The target is a pentapeptide repeat-containing protein from the Streptomyces griseus group.

Target sequence: MTKASLQEVDASEAGFRGTRIMGASLFGVDLRGADLTDGVLFQNTFKVIVDDRTVVRGLTGTVFGPITVFSGTSSRDLADAELGEWVAERGGRVQVIPRAR

Starting minibinder sequence: SIEYLREQRSKSFNALLALLQAGVKDVEILKRESAEKSQILLENGASKSQIRGFLNTIKDLFEYQGVSEKDAEEIFNFLKKKFSQ

Backbone model:
């Protein structure tokens, strides 16, 4: 729906159900607790912060990472196949652009 | 229309990605190609916000595809100046 850049915005616990994010960079966006149900990402920088409260059910599109996944105060970065698997395990289906060597 | 703009943005993104995957990392080539693609979006009705979003995204893409942070920042600053943020 909107092609705005959300770079480095705190969007924790925000609702984005069915939102189409067309081409924006989401670099550093905090999506912990956010609801992305049925969202569509379109060739976005998806270098976001997430946790187990982040809802990605029905999320689709093409993205590249890495994402930072928090578990309590610990975090780890997931890229490429691991990013795709993290989303798939949670009911989404994104296509991840691979990193160049 | 919004659908046509989306299509043109997708083509532009993929063209830049293809250059990077072919190993093109020359700053002047990337500046020229990125400016050309950004201009296409502008001519197809992209707003200032949409252009800025595209510039931020391709900067991130360049770094992700192996362009140095310094070079990606140089290209980004060139494009920001050219397209007036």
């Amino acid at each position: 729906m909107t092609k705005a850049s959300l770079q480095e915005v705190d969007a924790s616990e925000a609702g984005f159900r069915g939102t189409r994010i067309m081409g924006a960079s989401l670099f550093g966006v905090d999506l912990r607790g956010a609801d992305l149900t049925d969202g569509v990402l379109f060739q976005n920088t998806f270098k976001v912060i997430v946790d187990d409260r982040t809802v990605v059910r029905g999320l689709t599109g093409t993205v590249f990472g890495p994402i930072t996944v928090f578990s309590g105060t610990s975090s780890r970065d997931l890229a490429d196949a691991e990013l795709g698997e993290w989303v798939a395990e949670r009911g989404g289906r994104v296509q991840v652009i691979p990193r160049a060597r | 229309s919004i659908e046509y703009l989306r299509e043109q943005r997708s083509k532009s993104f993929n063209a830049l990605l293809a250059l990077l995957q072919a190993g093109v990392k020359d700053v002047e080539i990337l500046k020229r190609e990125s400016a050309e693609k950004s201009q296409i979006l502008l001519e197809n009705g992209a707003s200032k916000s949409q252009i800025r979003g595209f510039l931020n995204t391709i900067k991130d893409l360049f770094e992700y595809q192996g362009v140095s942070e310094k070079d990606a920042e140089e290209i980004f600053n060139f494009l920001k100046k050219k397209f007036s943020q």

Every structure here, and every gain, loss or tie in binding, is a computed estimate rather than a measurement.

Q: Could you tell me whether Asp60→Leu, in the binder's third helix, improves predicted affinity?

A: No, predicted affinity drops. Asp60 hydrogen-bonds to the target's Ser25 and Thr45 and rests against its Phe64. Leucine cannot form those bonds, but the variant has no reliable modelled placement, so the cause is uncertain. The starting design remains the incumbent, the best so far.

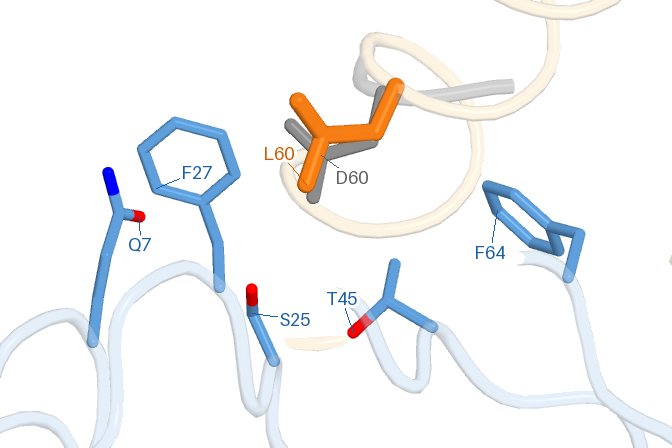
Asp60→Leu near the target's Ser25, Thr45 and Phe64, with the old side chain gray, the new one orange and target residues blue. Here and below, any dashes link polar atoms that lie close in one sampled model; the text goes by what most predictions agree on, which may be fewer bonds.

Q: Is Ser10→Gln, in the first helix, a predicted upgrade over the incumbent?

A: No, it's a predicted downgrade. Ser10 hydrogen-bonds to the target's Gln43. The longer glutamine may not fit that spacing, though the model cannot place this variant with confidence.

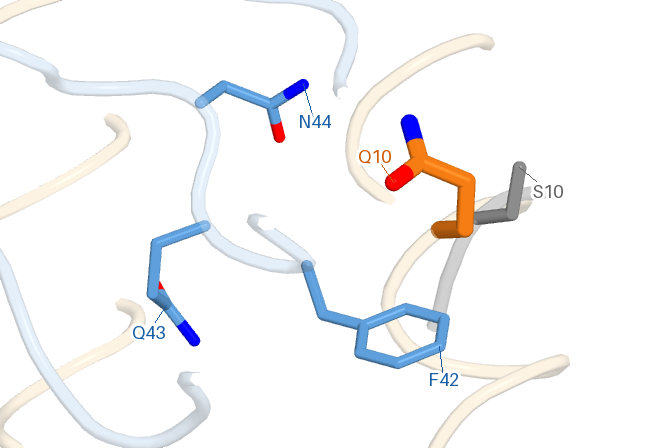
Ser10→Gln beside the target's Phe42, Gln43 and Asn44.

Q: Would Arg9→Gln, next door, tighten or loosen the modelled grip?

A: Loosen it. Arg9 hydrogen-bonds to the backbone of the target's Gly23 and Gln43, and to the Gln43 side chain. Glutamine only grazes that area, probably for lack of reach.

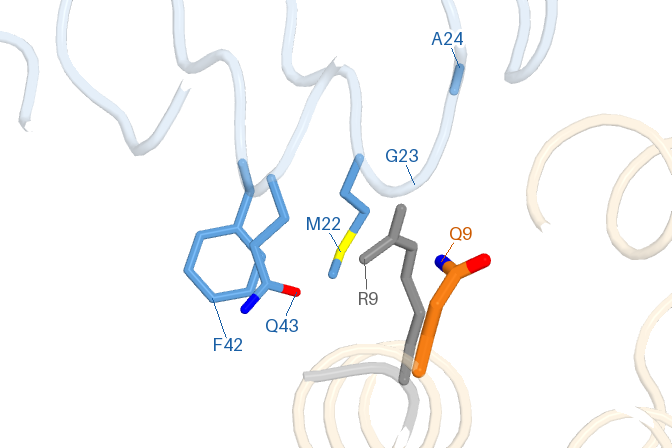
Arg9→Gln with the target's Met22, Gly23 and Gln43.

Q: Tell me if Asn14→Asp, in the first helix, compromises predicted binding.

A: It doesn't; it strengthens it. Both side chains hydrogen-bond to the target's Gln43, and the charged aspartate may be the better acceptor. Elsewhere, the binder's Tyr64 gains contact with the target's Pro66. This design becomes the incumbent.

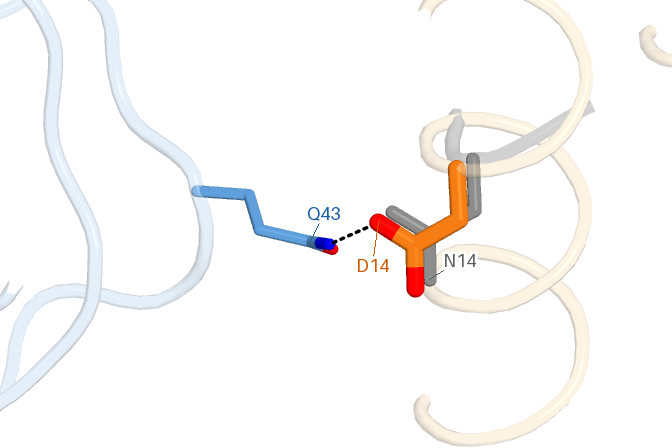
Asn14→Asp facing the target's Gln43.

Q: Does Asn56→Arg, in the third helix, improve affinity in the model?

A: No, computed affinity is steady. Asn56 skims the target's Ser5, Gln7 and Ser25, and arginine skims only Ser25. Neither finds a firm partner, so Asn56 stays.

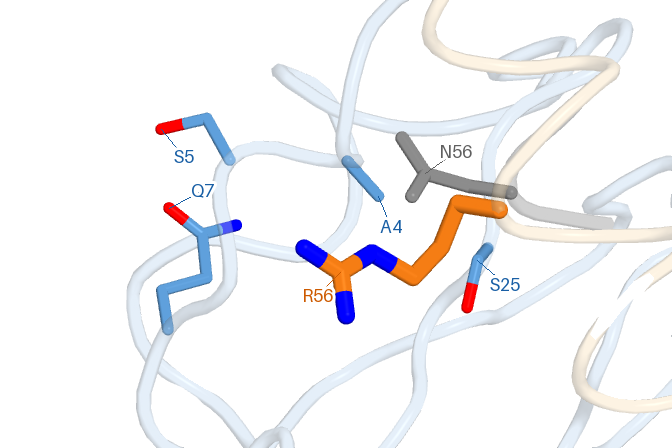
Asn56→Arg near the target's Ser5, Gln7 and Ser25.

Q: Is Phe13→Leu, in the first helix, an upgrade for predicted binding?

A: No, it comes out as a downgrade. The binder's ring lies against the target's Gln43, Phe64 and Ile97, while leucine keeps only Gln43. The smaller side chain apparently falls short of the hydrophobic pair.

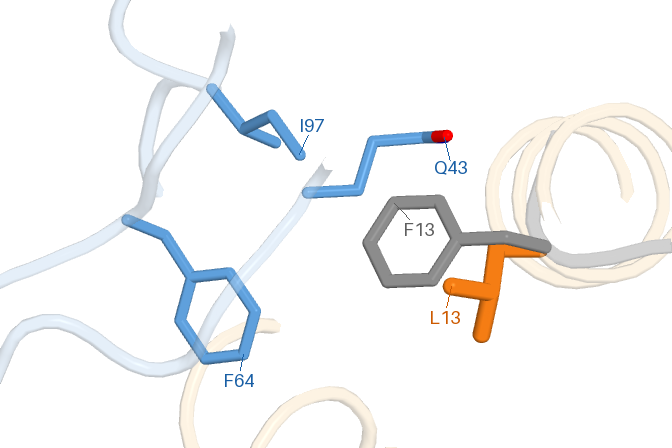
Phe13→Leu with the target's Gln43, Phe64 and Ile97.

Q: Would Arg9→Leu be expected to tighten or loosen the grip?

A: Loosen it, by the prediction. In this incumbent, Arg9 leans on the target's Gly23; leucine leans on Met22 instead. The binder's Thr57 gains hydrogen bonds to the target's backbone at Ala24 and Ser25, while its Tyr64 leaves Pro66. Hydrophobicity alone seems insufficient at position 9.

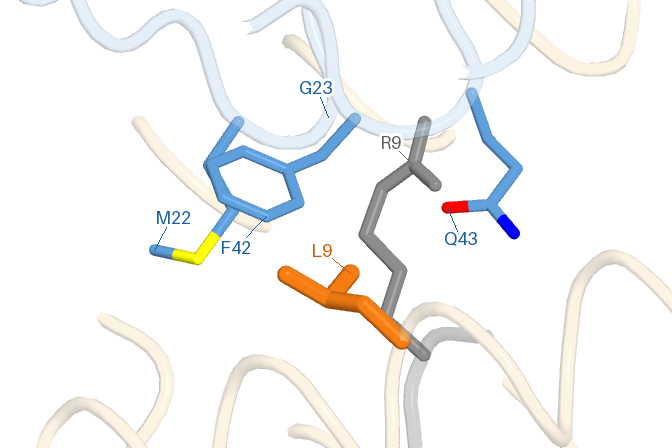
Arg9→Leu beside the target's Met22 and Gly23.

Q: Tell me if Tyr64→Phe, in the binder's third helix, compromises computed binding.

A: No, computed binding is intact. Removing the hydroxyl costs hydrogen bonds to the target's Asp80 and Ile97 backbone, and the Pro66 contact goes too. The ring still sits against the target's Phe64, Gly65, Pro98 and Arg99, which suggests it does most of the work, though a new bond from the binder's Thr57 to the target's Ser25 backbone may compensate. Tyrosine stays.

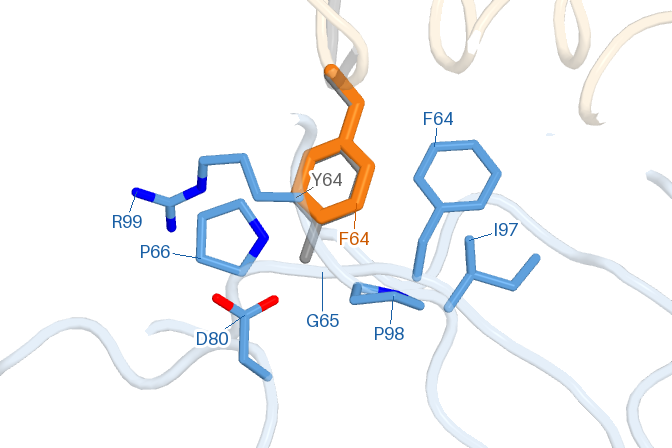
The binder's Tyr64→Phe among the target's Phe64, Gly65, Asp80, Pro98 and Arg99.

Q: Could you tell me whether Asp60→Leu improves predicted affinity now that the binder carries Asp14?

A: No, predicted affinity holds about level. Leucine gives up the hydrogen bonds to the target's Ser25 and Thr45, but lies against Phe27, Thr45 and Phe64. The binder's Tyr64 also trades the target's Pro66 for a backbone bond with Ala100. Nonpolar contact may offset the lost bonds here, so a substitution's effect can depend on its background. Asp60 stays.

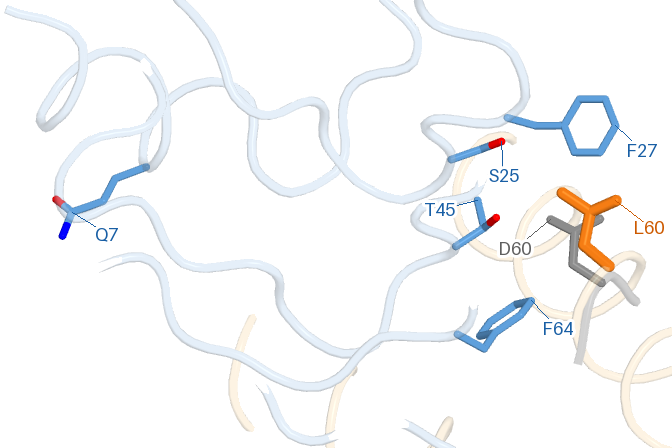
Asp60→Leu with the target's Ser25, Phe27, Thr45 and Phe64.

Q: Is Val24→Ile, in a binder loop, a modelled upgrade over the incumbent?

A: No, it's a sideways move in the model, and is not kept. Neither side chain has lasting contact with the target. The binder's Tyr64 loses the target's Pro66 again, with no evident cost.

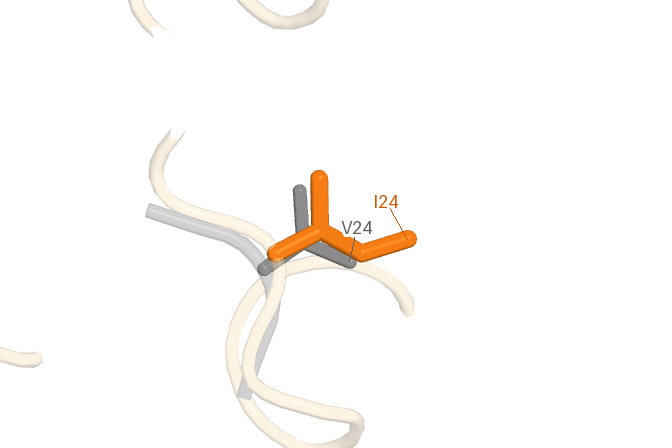
Val24→Ile, with no target residue close enough to draw.

Q: Would Gln65→Gly, in the binder's third helix, tighten or loosen the predicted grip?

A: Loosen it, and by a lot. Gln65 hydrogen-bonds to the backbone of the target's Pro98 and rests on Ala100. Glycine removes the side chain and tends to destabilize helices. Either could matter, but the modelled complex is too uncertain to say.

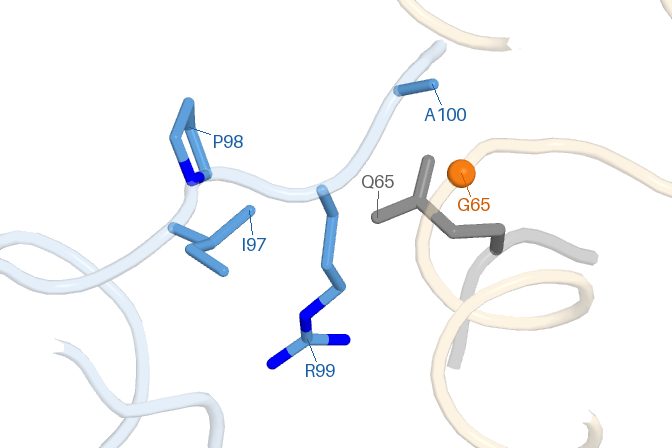
The binder's Gln65→Gly near the target's Pro98 and Ala100.

Q: Tell me if Asp60→Phe compromises binding in the model.

A: Yes, modelled binding is compromised. The ring spreads over the target's Gln7, Ser25, Phe27, Thr45 and Phe64, but loses aspartate's hydrogen bonds. Leucine loses them too and ties on this background, so the extra bulk may sit poorly against these partly polar neighbors. Touching more of the target is no guarantee.

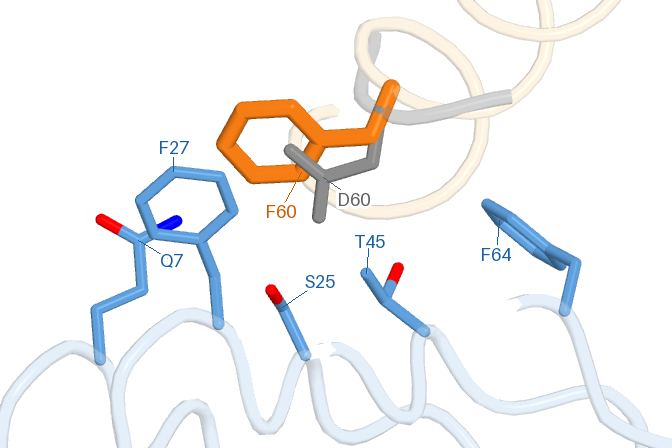
Asp60→Phe with the target's Gln7, Ser25, Phe27, Thr45 and Phe64.

Q: Does Thr57→Ile, in the third helix, improve computed affinity?

A: Yes, computed affinity improves. Threonine touches the target's Phe64, whereas isoleucine settles against Ser25 and Asn44. The binder's Arg9 shifts from the target's Gly23 to Met22 and bonds to its backbone. Hydrogen bonds from the binder's Asp14 to Gln43 and Asp60 to Ser25 disappear, so the gain plausibly comes from a snugger fit of the larger branched side chain. The incumbent is now Asn14→Asp/Thr57→Ile.

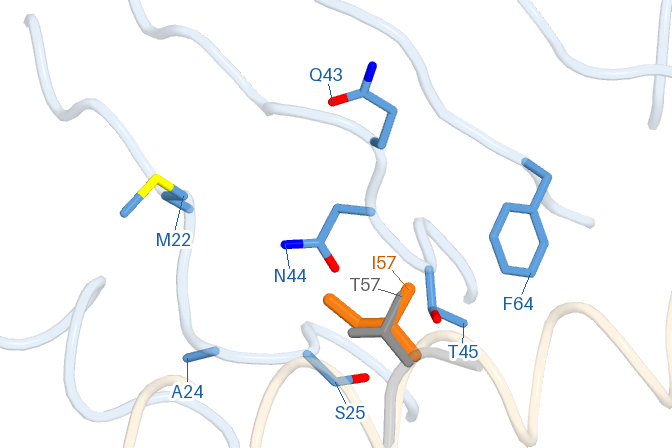
Thr57→Ile among the target's Ser25, Asn44 and Phe64.

Q: Is Arg9→Tyr an upgrade over this incumbent for predicted binding?

A: Yes, it's a predicted upgrade, and is carried forward. Arginine here touches the target's Met22 and hydrogen-bonds to the backbone of Met22, Phe42 and Gln43. Tyrosine keeps a bond to the Gln43 backbone and lays its ring against Met22, Gly23, Phe42 and Gln43. It may succeed by combining reach, breadth and a polar tip, as neither glutamine nor leucine does, though those were tried on earlier backgrounds.

Elsewhere, the binder's Ser49 and Gly53 engage the target's Ala4, its Asp14 regains Gln43, and its Asp60 loses the bond to Thr45.

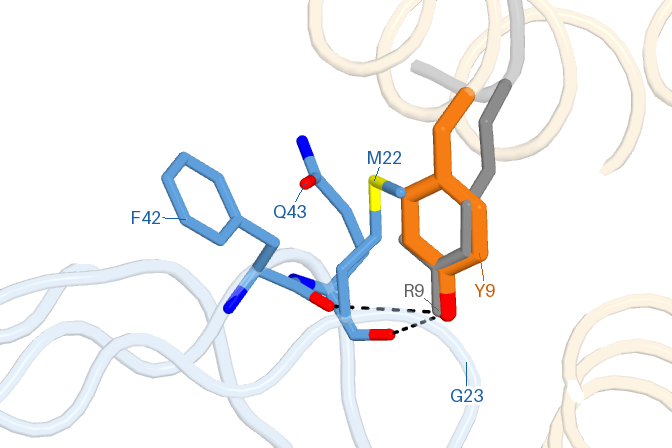
Arg9→Tyr with the target's Met22, Gly23, Phe42 and Gln43.

Q: Would Arg6→Val, in the first helix, tighten or loosen the computed grip?

A: Loosen it, even though valine removes a positive charge close to the target's Arg20. Both side chains touch the target's Met22 and Phe42, but arginine's long stem may cover them better, and valine is a poorer helix former. The binder's Ser49 also loses the target's Ala4.

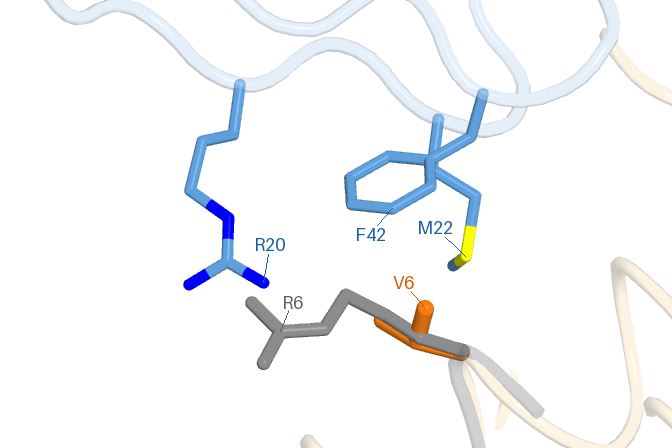
Arg6→Val near the target's Arg20, Met22 and Phe42.

Q: Tell me if Lys80→Glu, in the binder's fourth helix, compromises predicted binding.

A: No, predicted binding is about unchanged. Neither residue makes steady contact with the target, which probably explains why reversing the charge matters so little. Lys80 stays.

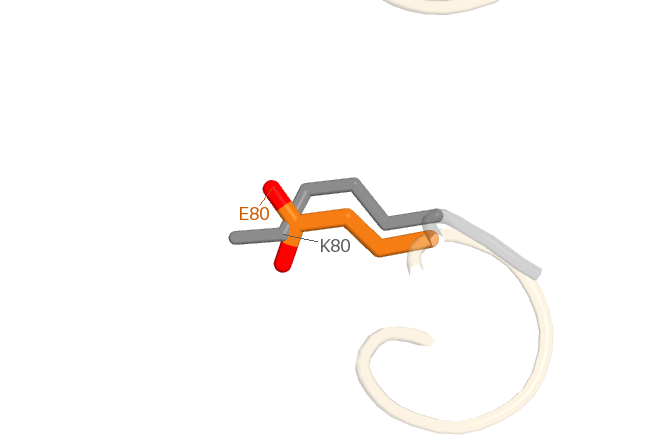
Lys80→Glu, with no target residue near enough to show.

Q: Could you tell me whether Ser49→Gln, in the third helix, improves modelled affinity?

A: No, modelled affinity is steady, and serine stays. Ser49 rests on the target's Ala4, while glutamine merely brushes Lys3 and Gly23. The backbone bond from the binder's Gly53 to Ala4 goes too, suggesting that this edge of the interface contributes little.

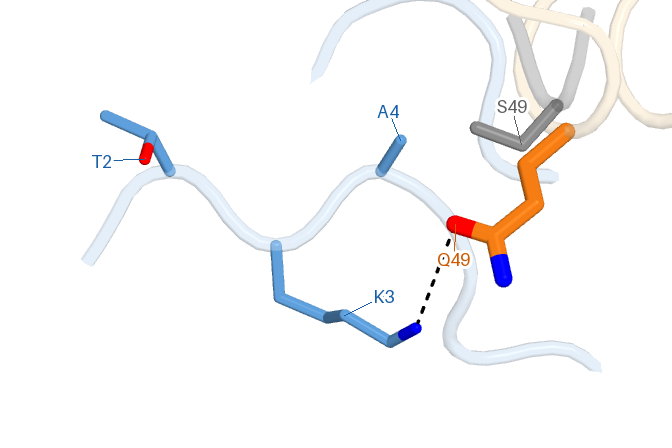
Ser49→Gln beside the target's Thr2, Lys3 and Ala4.

Q: Is Phe13→Leu a predicted upgrade with Tyr9 and Ile57 in the binder?

A: No, it's a large predicted downgrade. Leucine again keeps the target's Gln43 but loses Phe64 and Ile97. The binder's Tyr9 and Asp60 gain hydrogen bonds, but lose close contact with the target's Gln43 and Phe27, respectively. The new bonds apparently cannot replace the ring.

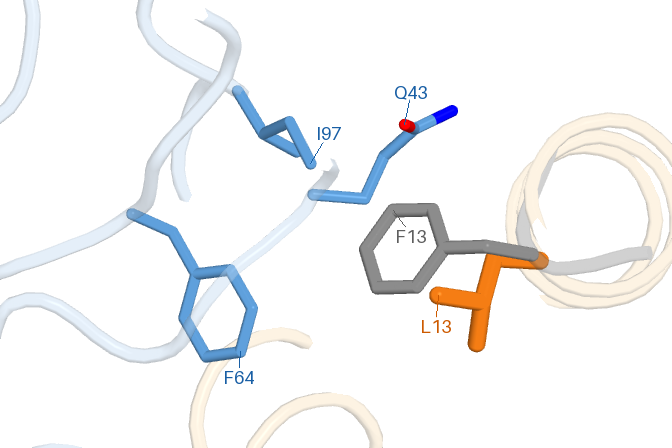
Phe13→Leu facing the target's Gln43, Phe64 and Ile97.

Q: Would Leu17→Trp, in the first helix, tighten or loosen the predicted grip?

A: Neither, likely. Both side chains lie against the target's Ile97, and the larger ring finds no further partner. Leucine seems sufficient and is retained.

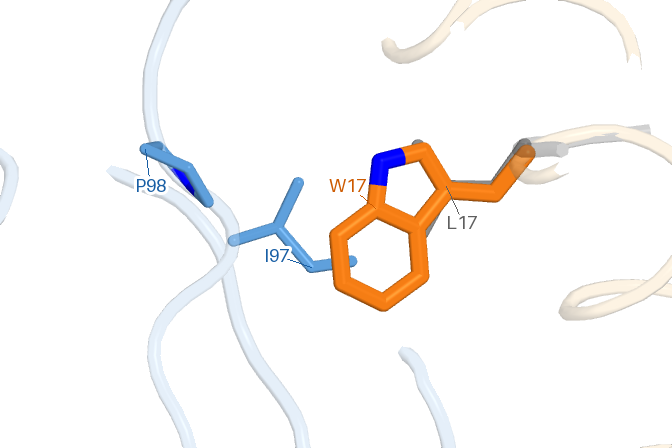
Leu17→Trp near the target's Ile97 and Pro98.

The best design overall is Arg9→Tyr/Asn14→Asp/Thr57→Ile. It is predicted to bind far better than the starting design, with a confidently modelled interface.

Final sequence: SIEYLREQYSKSFDALLALLQAGVKDVEILKRESAEKSQILLENGASKSQIRGFLNIIKDLFEYQGVSEKDAEEIFNFLKKKFSQ

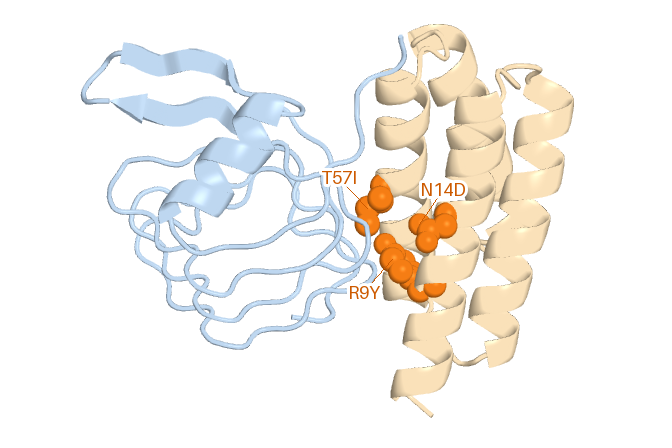
The whole final complex, with the target pale blue, the binder pale orange and the side chains that differ from the start as orange spheres.

What does this target want from a binder? The predictions favor two helices laid across its loops. On the binder's first helix, they favor an aromatic ring at position 13 that reaches the target's Phe64 and Ile97, and tyrosine at position 9 covering Met22, Gly23, Phe42 and Gln43. Small, polar Ser10 and acidic Asp14 supply hydrogen bonds to the target's Gln43, while long Arg6 lies over its Met22 and Phe42.

On the binder's third helix, the predictions favor branched, nonpolar isoleucine at position 57, against the target's Ser25 and Asn44, and glutamine at 65, bonded to the Pro98 backbone. Binder position 64 does about equally well with tyrosine or phenylalanine. Aspartate is the safer choice at 60, where leucine at best ties.

The predictions argue against leucine at binder position 13, glycine at 65, glutamine or leucine at 9, glutamine at 10, valine at 6 and phenylalanine at 60. The substitutions tried at 17, 24, 49, 56 and 80 make little computed difference.